The target is a DUF4864 domain-containing protein from Planktotalea.

Target sequence: MFIRFIATLTLLLTLSFSGVANAQDSAKPQITGTIQNQFDAFSTDDFEKAFTYASPFIKQLFGTHQNFGVMVSRSYPMVHRAEDVRFLELRTIAGSLYQKVQVRDANGQIHFLDYQMIQGENGWKINGVQLVKASGLSA

Starting binder sequence: MNADDDELSDEELQELFAILFQRAQELQRAKTRKKHKHHDDEVAKELKLIMKRLREVLKKLKQ

The predicted pose of the binder on its target:
């Protein structure tokens, strides 16, 4: 009698914990997957595919995937040929989600990027990218 | 675009692009926060000017 009651209570607690973990797991893996897919497209110069992960704002800003490709290849070589990609903290800043990313460039240098992410009708989209100082490393 | 931009080095054009790109992102964020209509019109106008200038810098980087 007592053993069955204890087992039932334990099962209910584990179900509640699993629900919270699933919500967290859904947001970050989808965000990091989108960013990784764009890095993979850049690595093969598939700028048309890479441009599909951009938000409407970024698409309007650059106009074409060719212009987007010029930007990446000329101004962001650490994104064009990113190596050793690491996904760091995901943060909410002023109502927007930001995924911090560490990359190694072709010269072995480490860069930190902050990806602004928005949820579109067809999944997560990249709405901005900024180079940032290394947290705790630049001091 | 004026002769001053035609004299920029490739590195200077890349830096100018980064500044304009950061500005465009800031203006887009301000536009999305749904401030007063008067401020929204002013932000949208500046964003259009920044986008136009950014595309001019990209054209020079293609060379």
């Amino acid at each position: 009698m007592f053993i069955r009651f204890i087992a039932t209570l334990t099962l209910l607690l584990t179900l509640s914990f699993s629900g919270v973990a699933n919500a967290q797991d859904s947001a970050k893996p989808q965000i990091t997957g989108t960013i990784q897919n764009q890095f993979d497209a850049f690595s093969t110069d598939d700028f048309e595919k890479a441009f599909t992960y951009a938000s409407p704002f970024i698409k309007q800003l650059f106009g074409t995937h060719q212009n987007f490709g010029v930007m990446v290849s000329r101004s962001y070589p650490m994104v064009h040929r990113a190596e050793d990609v690491r996904f760091l903290e995901l943060r909410t800043i002023a109502g927007s989600l930001y995924q911090k990313v560490q990359v190694r460039d072709a010269n072995g240098q480490i860069h930190f990027l902050d990806y602004q992410m928005i949820q579109g009708e067809n999944g997560w989209k990249i709405n901005g990218v900024q180079l940032v100082k290394a947290s705790g490393l630049s001091a | 675009m004026n002769a001053d931009d035609d004299e920029l080095s490739d590195e200077e054009l890349q830096e100018l692009f980064a500044i304009l790109f950061q500005r465009a992102q800031e203006l887009q964020r301000a536009k999305t926060r749904k401030k007063h209509k008067h401020h929204d019109d002013e932000v949208a106008k500046e964003l259009k000017l920044i986008m136009k200038r950014l595309r001019e810098v990209l054209k020079k980087l293609k060379q």

All structures and binding outcomes here are predictions from modeling, not measurements.

## Variant 1

The starting binder, the first baseline, receives F17Y, R33W and L61W. Binder F17 lies against target F62 and M71, R33 grazes target A94, and L61 has a backbone hydrogen bond with target R74. In simulations, the variant binds far less favorably than the baseline. Y17 keeps both partners, W33 stays peripheral, and W61 rests on target V70 and R74 without the bond. A hydroxyl may suit the nonpolar patch at 17 poorly.

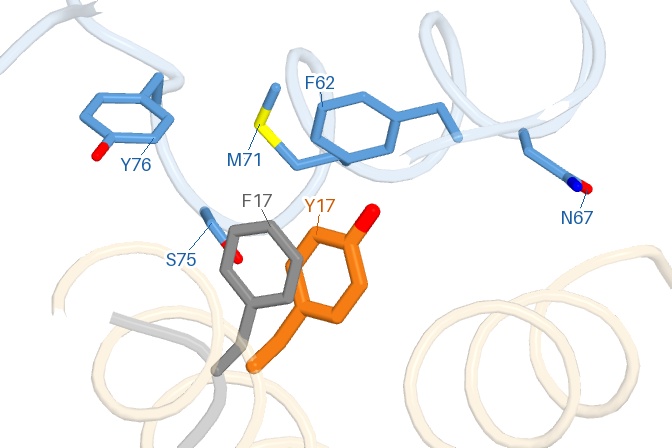
F17Y near target F62 and M71, with the old side chain gray, the new one orange and target residues blue. These views use one predicted model apiece and draw its polar contacts as dashes; some don't hold up in repeat predictions, and the text doesn't count them.

## Variant 2

The swaps are D10H, F17Y, Q22E and R33K. Binder D10 forms a salt bridge with target R74, F17 meets target F62 and M71, and Q22 and R33 skim target Q130 and A94, respectively. The modeled interface is likely far worse than the baseline's. No reliable pose emerges. Losing the charge pair and repeating F17Y are both plausible causes.

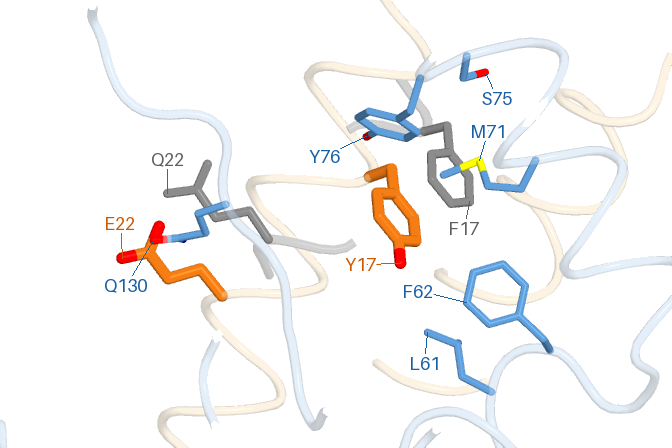
F17Y and Q22E near target F62, M71 and Q130.

## Variant 3

This variant combines Q25S, Q28R and K62L. Binder Q25 touches target G128 and hydrogen-bonds to the V129 backbone, Q28 rests on target F57, and K62 bonds to target N67 beside V70. The swaps are predicted to reduce affinity. R28 keeps its partner, but S25 loses steady contact, probably being too short, and L62 touches its neighbors without bonding. The binder's D10 salt bridge also disappears.

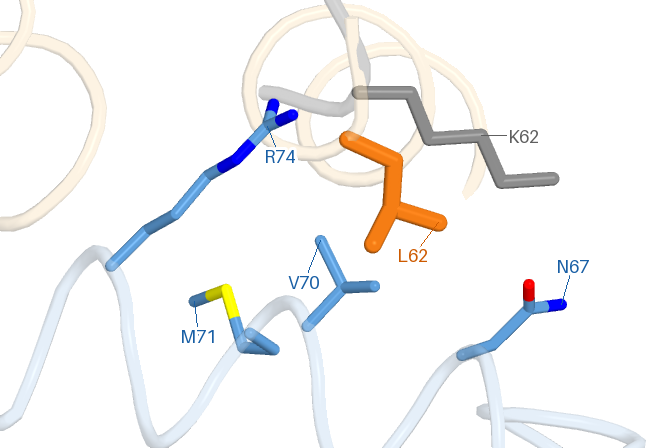
K62L near target N67 and V70, with the old binder overlaid on the new pose.

## Variant 4

M51Y, R55N and L61W alter the second helix. Binder M51 contacts target Q60 and L61, R55 bonds to the target Q60 backbone, and the binder's L61 backbone bonds to target R74. Modeling suggests little change in affinity. Y51 keeps both partners, N55 only brushes target N67, and W61 retains the bond while covering target V70 and R74. Tryptophan thus seems tolerable here, pointing to the other swaps in variant 1.

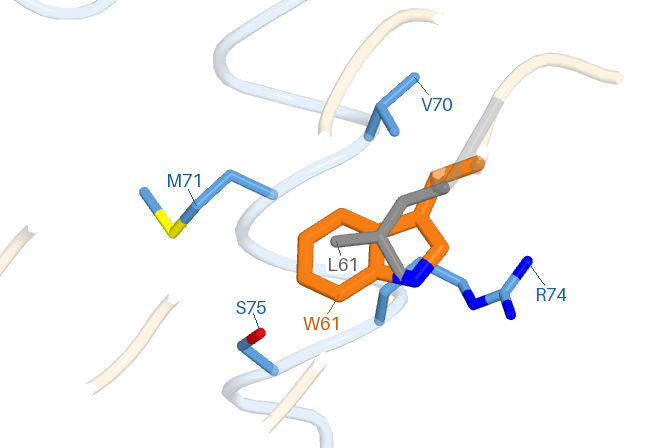
L61W near target V70 and R74.

## Variant 5

A18I, A24L and Q28N alter the first helix. Binder A18 hardly reaches target Y76, A24 touches target L61, and Q28 touches target F57. The variant ranks above the baseline for predicted binding and replaces it. I18 now meets target S75, Y76 and L131, L24 adds target F57, and N28 keeps F57. Filling space at 18 plausibly buries more nonpolar surface, though no swap is tested alone.

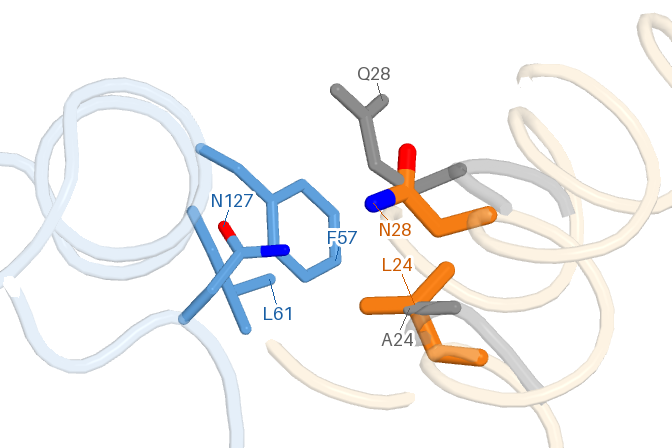
A24L and Q28N near target F57 and L61.

## Variant 6

The swaps are I18Y, F21H and N28T. Binder I18 contacts target S75, Y76 and L131, F21 nestles among target I58, L61, F62 and Y76, and N28 touches target F57. The predicted interaction is greatly weakened. The binder has no dependable placement, perhaps because histidine is too polar for the hydrophobic cluster around 21.

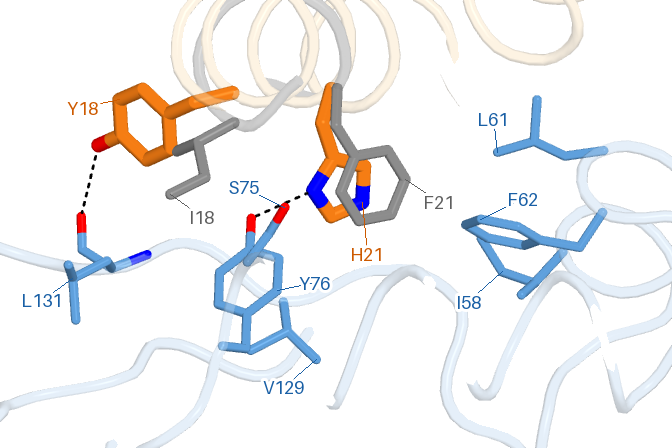
F21H and I18Y near target I58, F62, Y76 and L131.

## Variant 7

Next come F17L, R33A and K62F. Binder F17 spans target F62 and M71, R33 grazes target A94, and K62 bonds to target N67. The simulated complex is far less favorable than the baseline's. L17 keeps only target M71, A33 has no steady partner, and F62 lies on target Q66, N67 and V70 without bonding. Reduced packing and the missing bond may both contribute.

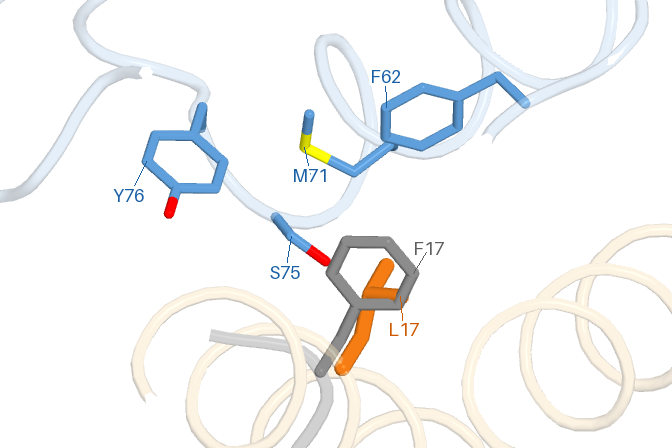
F17L near target F62 and M71.

## Variant 8

This variant carries F21V, Q22D and R33D. Binder F21 occupies the hydrophobic cluster, while Q22 skims target Q130 and L131 and R33 skims target A94. The computed interface is likely much poorer than the baseline's. Its geometry is unresolved, but valine is probably too small to replace the ring.

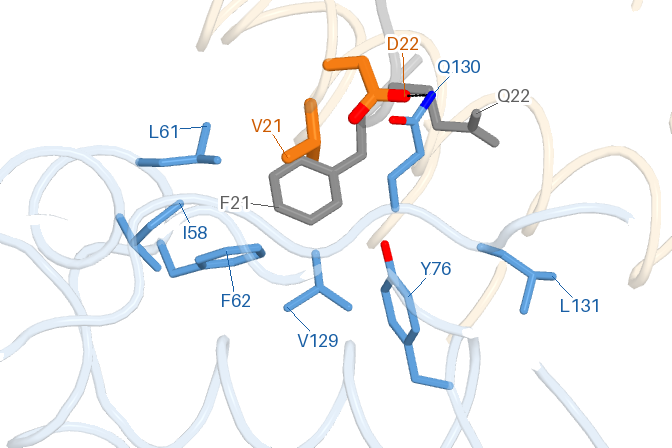
F21V and Q22D near target I58, F62, Y76 and Q130.

## Variant 9

F21K, Q22A, L61I and K62E enter together. Binder F21 fills the cluster, Q22 brushes target Q130 and L131, and L61 and K62 bond to target R74 and N67, respectively. Incorporating them is expected to reduce affinity sharply. No credible pose results. Burying lysine among nonpolar residues would be costly, though the other swaps may contribute.

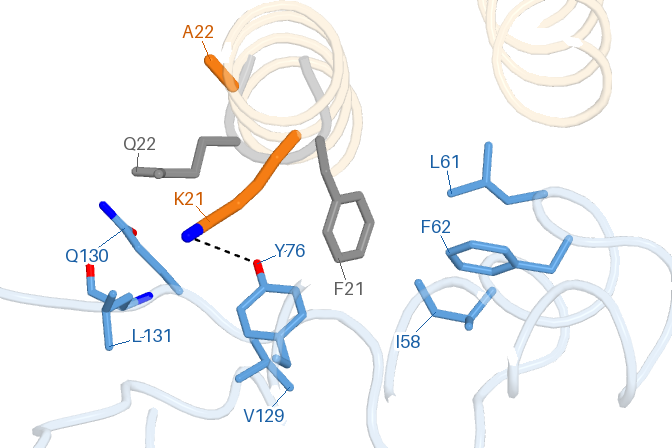
F21K and Q22A near target I58, F62, Y76 and Q130.

## Variant 10

The swaps are F17L, F21W and L24F. Binder F17 contacts target F62 and M71, F21 the cluster, and L24 target F57 and L61. Modeling flags a large possible affinity loss. L17 again loses target F62, yet W21 adds target M71, G128 and a bond to the V129 backbone, and F24 adds target I58. These richer contacts do not explain the result.

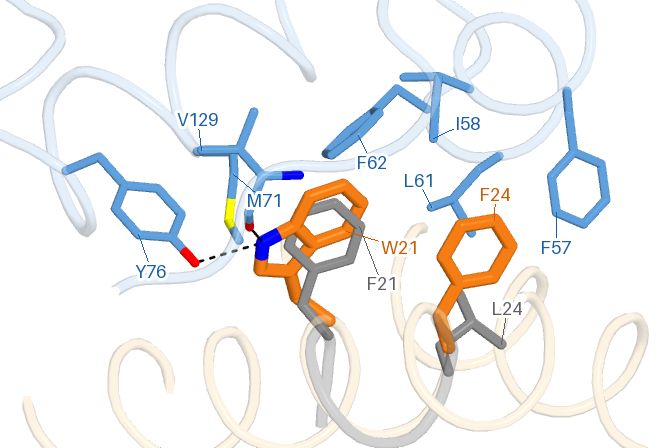
F21W and L24F near target F57, I58, L61 and V129.

## Variant 11

This variant combines Q22L, Q25E, E26L and R29K. Binder Q22 and E26 graze target Q130, Q25 bonds to the target V129 backbone, and R29 rests on target Y98 and Q116. Its predicted binding ranks far below the baseline's. The model finds no trustworthy pose. Glutamate lacks glutamine's hydrogen-bond donor, which may matter at 25.

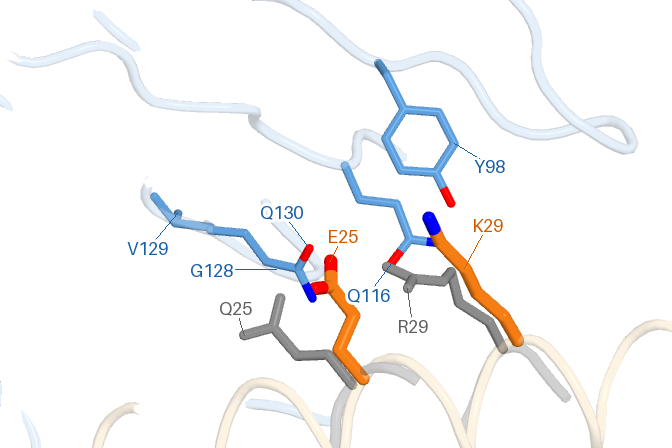
Q25E and R29K near target Y98, Q116 and V129, overlaid on the earlier design's pose.

## Variant 12

The swaps are Q14D, Q22E and K62R. Binder Q14 touches target R74 and has a backbone bond with S75, Q22 skims target Q130 and L131, and K62 engages target N67 and V70. The modeled interaction is much weaker. D14 gains a salt bridge with target R74 but loses the S75 bond, E22 remains marginal, and R62 keeps only target N67. The new charge pair apparently fails to compensate.

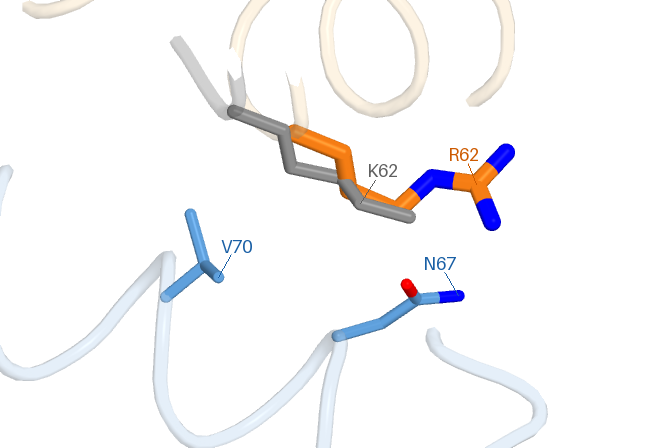
K62R near target N67 and V70.

## Variant 13

Next are I18M, L61D and K62E. Binder I18 meets target S75, Y76 and L131, while L61 and K62 bond to target R74 and N67, respectively. In simulations, the variant binds far less favorably. Its placement is uncertain. Two adjacent acids may fit poorly beside nonpolar target V70.

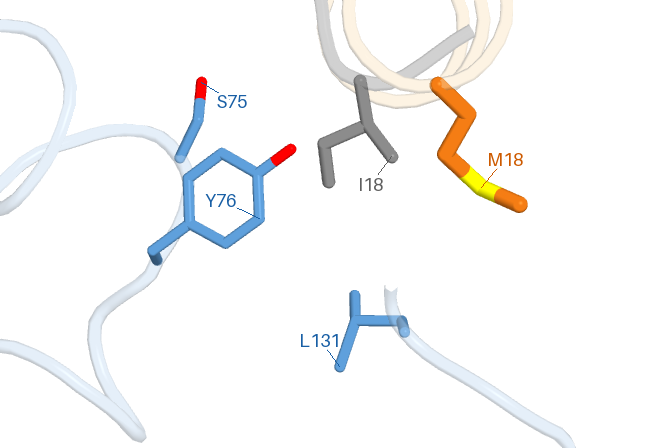
I18M near target S75, Y76 and L131, overlaid on the earlier design's pose.

## Variant 14

This variant carries Q14S, F17M and R55Y. Binder Q14 engages target R74 and S75, F17 meets target F62 and M71, and R55 bonds to the backbone of target Q60 and L61. The modeled interface is likely better, making this the baseline. S14 bonds to the target R74 backbone and keeps the S75 bond, M17 contacts target M71 and S75, and Y55 lies on target L61 and bonds to its backbone. Like leucine, M17 gives up target F62, so that loss alone cannot explain variants 7 and 10. Methionine's flexibility may help.

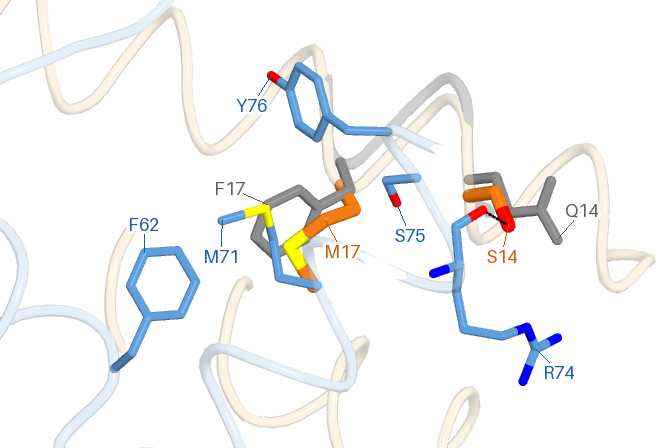
F17M and Q14S near target M71, R74 and S75.

## Variant 15

The swaps are L24Y, N28D, R29S and L54A. Binder L24, N28 and L54 touch target L61, F57 and F62, respectively, while R29 grazes target Y98, Q116 and Q130. Affinity is predicted to fall steeply. No pose is well defined. Alanine at 54 may leave a gap, and tyrosine may crowd position 24.

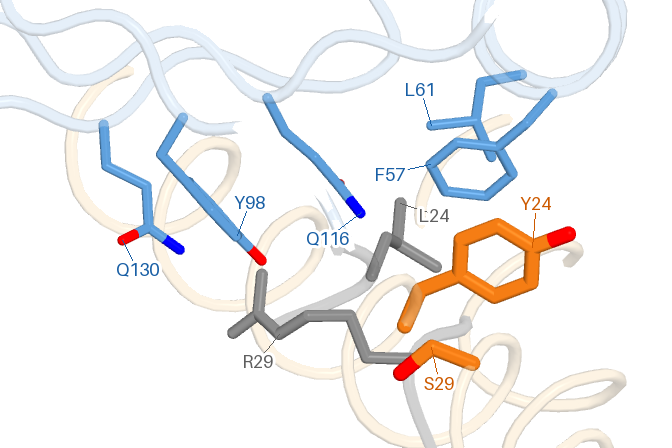
R29S and L24Y near target L61, Y98 and Q116, overlaid on the earlier design's pose.

## Variant 16

L24A, H36S, M51K and L61M enter together. Binder L24 and M51 touch target L61, H36 has no steady partner, and binder L61 engages target R74. Modeling flags a possible affinity gain, and the variant becomes the baseline. A24 and K51 still touch target L61, K51 bonds to the target Q60 backbone, M61 adds target V70, and S36 stays free. Binder Y55 gains bonds to the backbone of target F62 and G63. These bonds plausibly help, and bulk at 24 seems unnecessary.

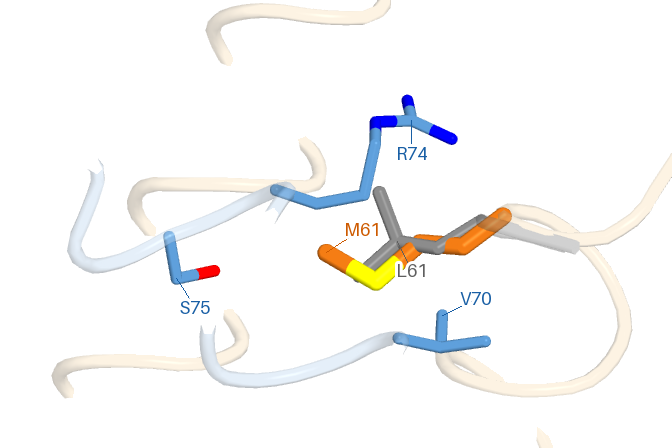
L61M near target V70 and R74.

## Variant 17

The swaps are T32V, D40K and L54I. Binder T32 and D40 lack steady target contacts, while L54 lies on target L61 and F62. The variant ranks about level with the baseline for predicted binding and is not kept. I54 retains both partners, as suits a similar hydrophobe, and V32 and K40 remain unengaged. Binder Y55 loses its bond to target L61.

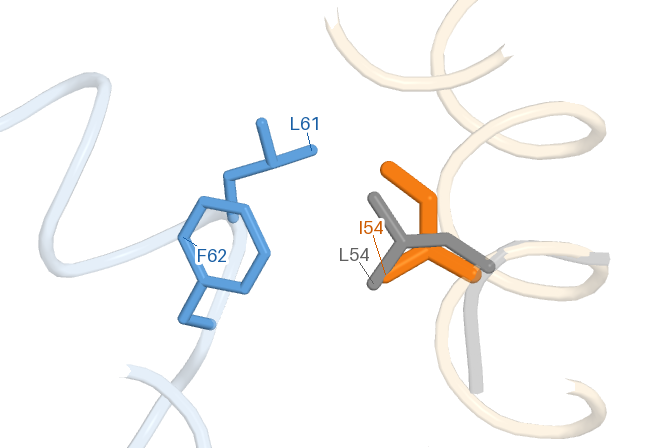
L54I near target L61 and F62.

## Variant 18

Here L54I accompanies I19E and D41K. Binder L54 contacts target L61 and F62, whereas I19 and D41 have no steady partners. The predicted interaction is roughly preserved, and the baseline stays. I54 behaves as before, and the new charges make no lasting target contact, which probably explains their tolerance.

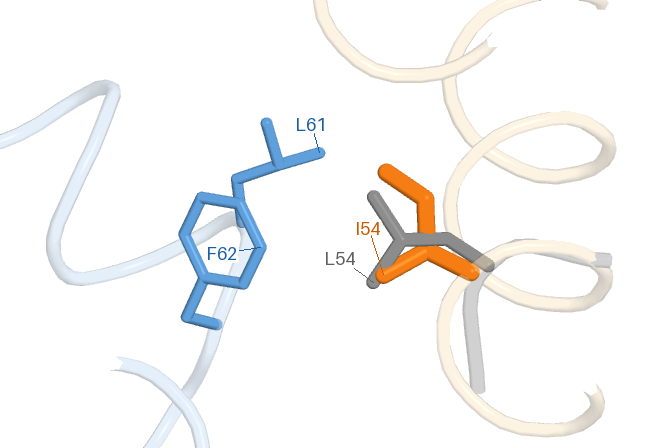
L54I beside target L61 and F62.

## Variant 19

This variant combines Q22L, L54N and M61L. Binder Q22 brushes target Q130, L54 meets target L61 and F62, and M61 covers target V70 and R74. Simulated binding is far less favorable. L22 now rests on target Q130, but N54 scarcely reaches its partners, and binder L61 loses packing against target R74. Binder Y55 also loses its bonds to target L61 and F62. A polar residue at 54 probably undermines this nonpolar patch.

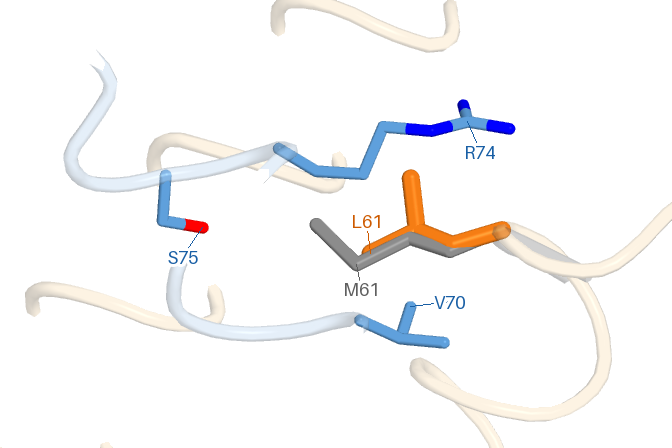
M61L near target V70 and R74.

## What the target favors

Variant 16 is the best design, with a confidently modeled interface and predicted binding far better than the starting binder's.

Final sequence: MNADDDELSDEELSELMIILFQRAQELNRAKTRKKSKHHDDEVAKELKLIKKRLYEVLKKMKQ

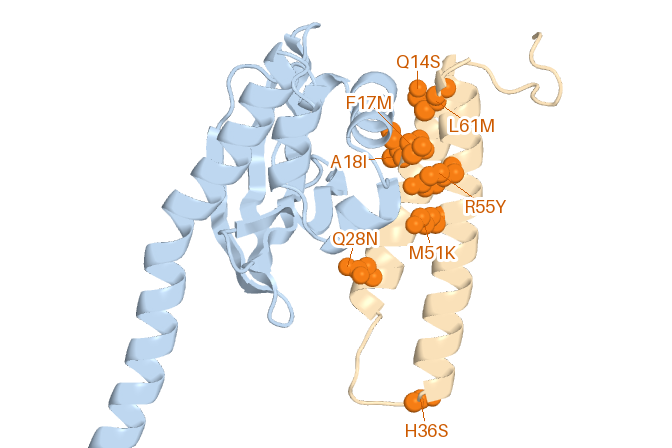
The final complex, with the target pale blue, the binder pale orange and side chains that differ from the start as orange spheres.

The predictions favor a hydrophobic center: binder F21 among target I58, L61, F62, M71 and Y76, flanked by methionine at 17, isoleucine at 18, and leucine or isoleucine at 54. Alanine suffices at 24, and methionine at 61 covers target V70 and R74.

Around this center, they favor specific polar partners. Binder D10 pairs with target R74, S14 bonds to target R74 and S75, Q25 to target V129 and Q130, and K62 to target N67. Binder K51 and Y55 bond to the target backbone from Q60 to G63.

They disfavor variants that replace F21, Q25 or K62, put tyrosine or leucine at 17, or put alanine or asparagine at 54. Variants altering Q22 or R33 also fare badly, despite those residues' marginal contacts. Because swaps always come in groups, each preference remains an inference, and extra contacts alone do not ensure better predicted binding.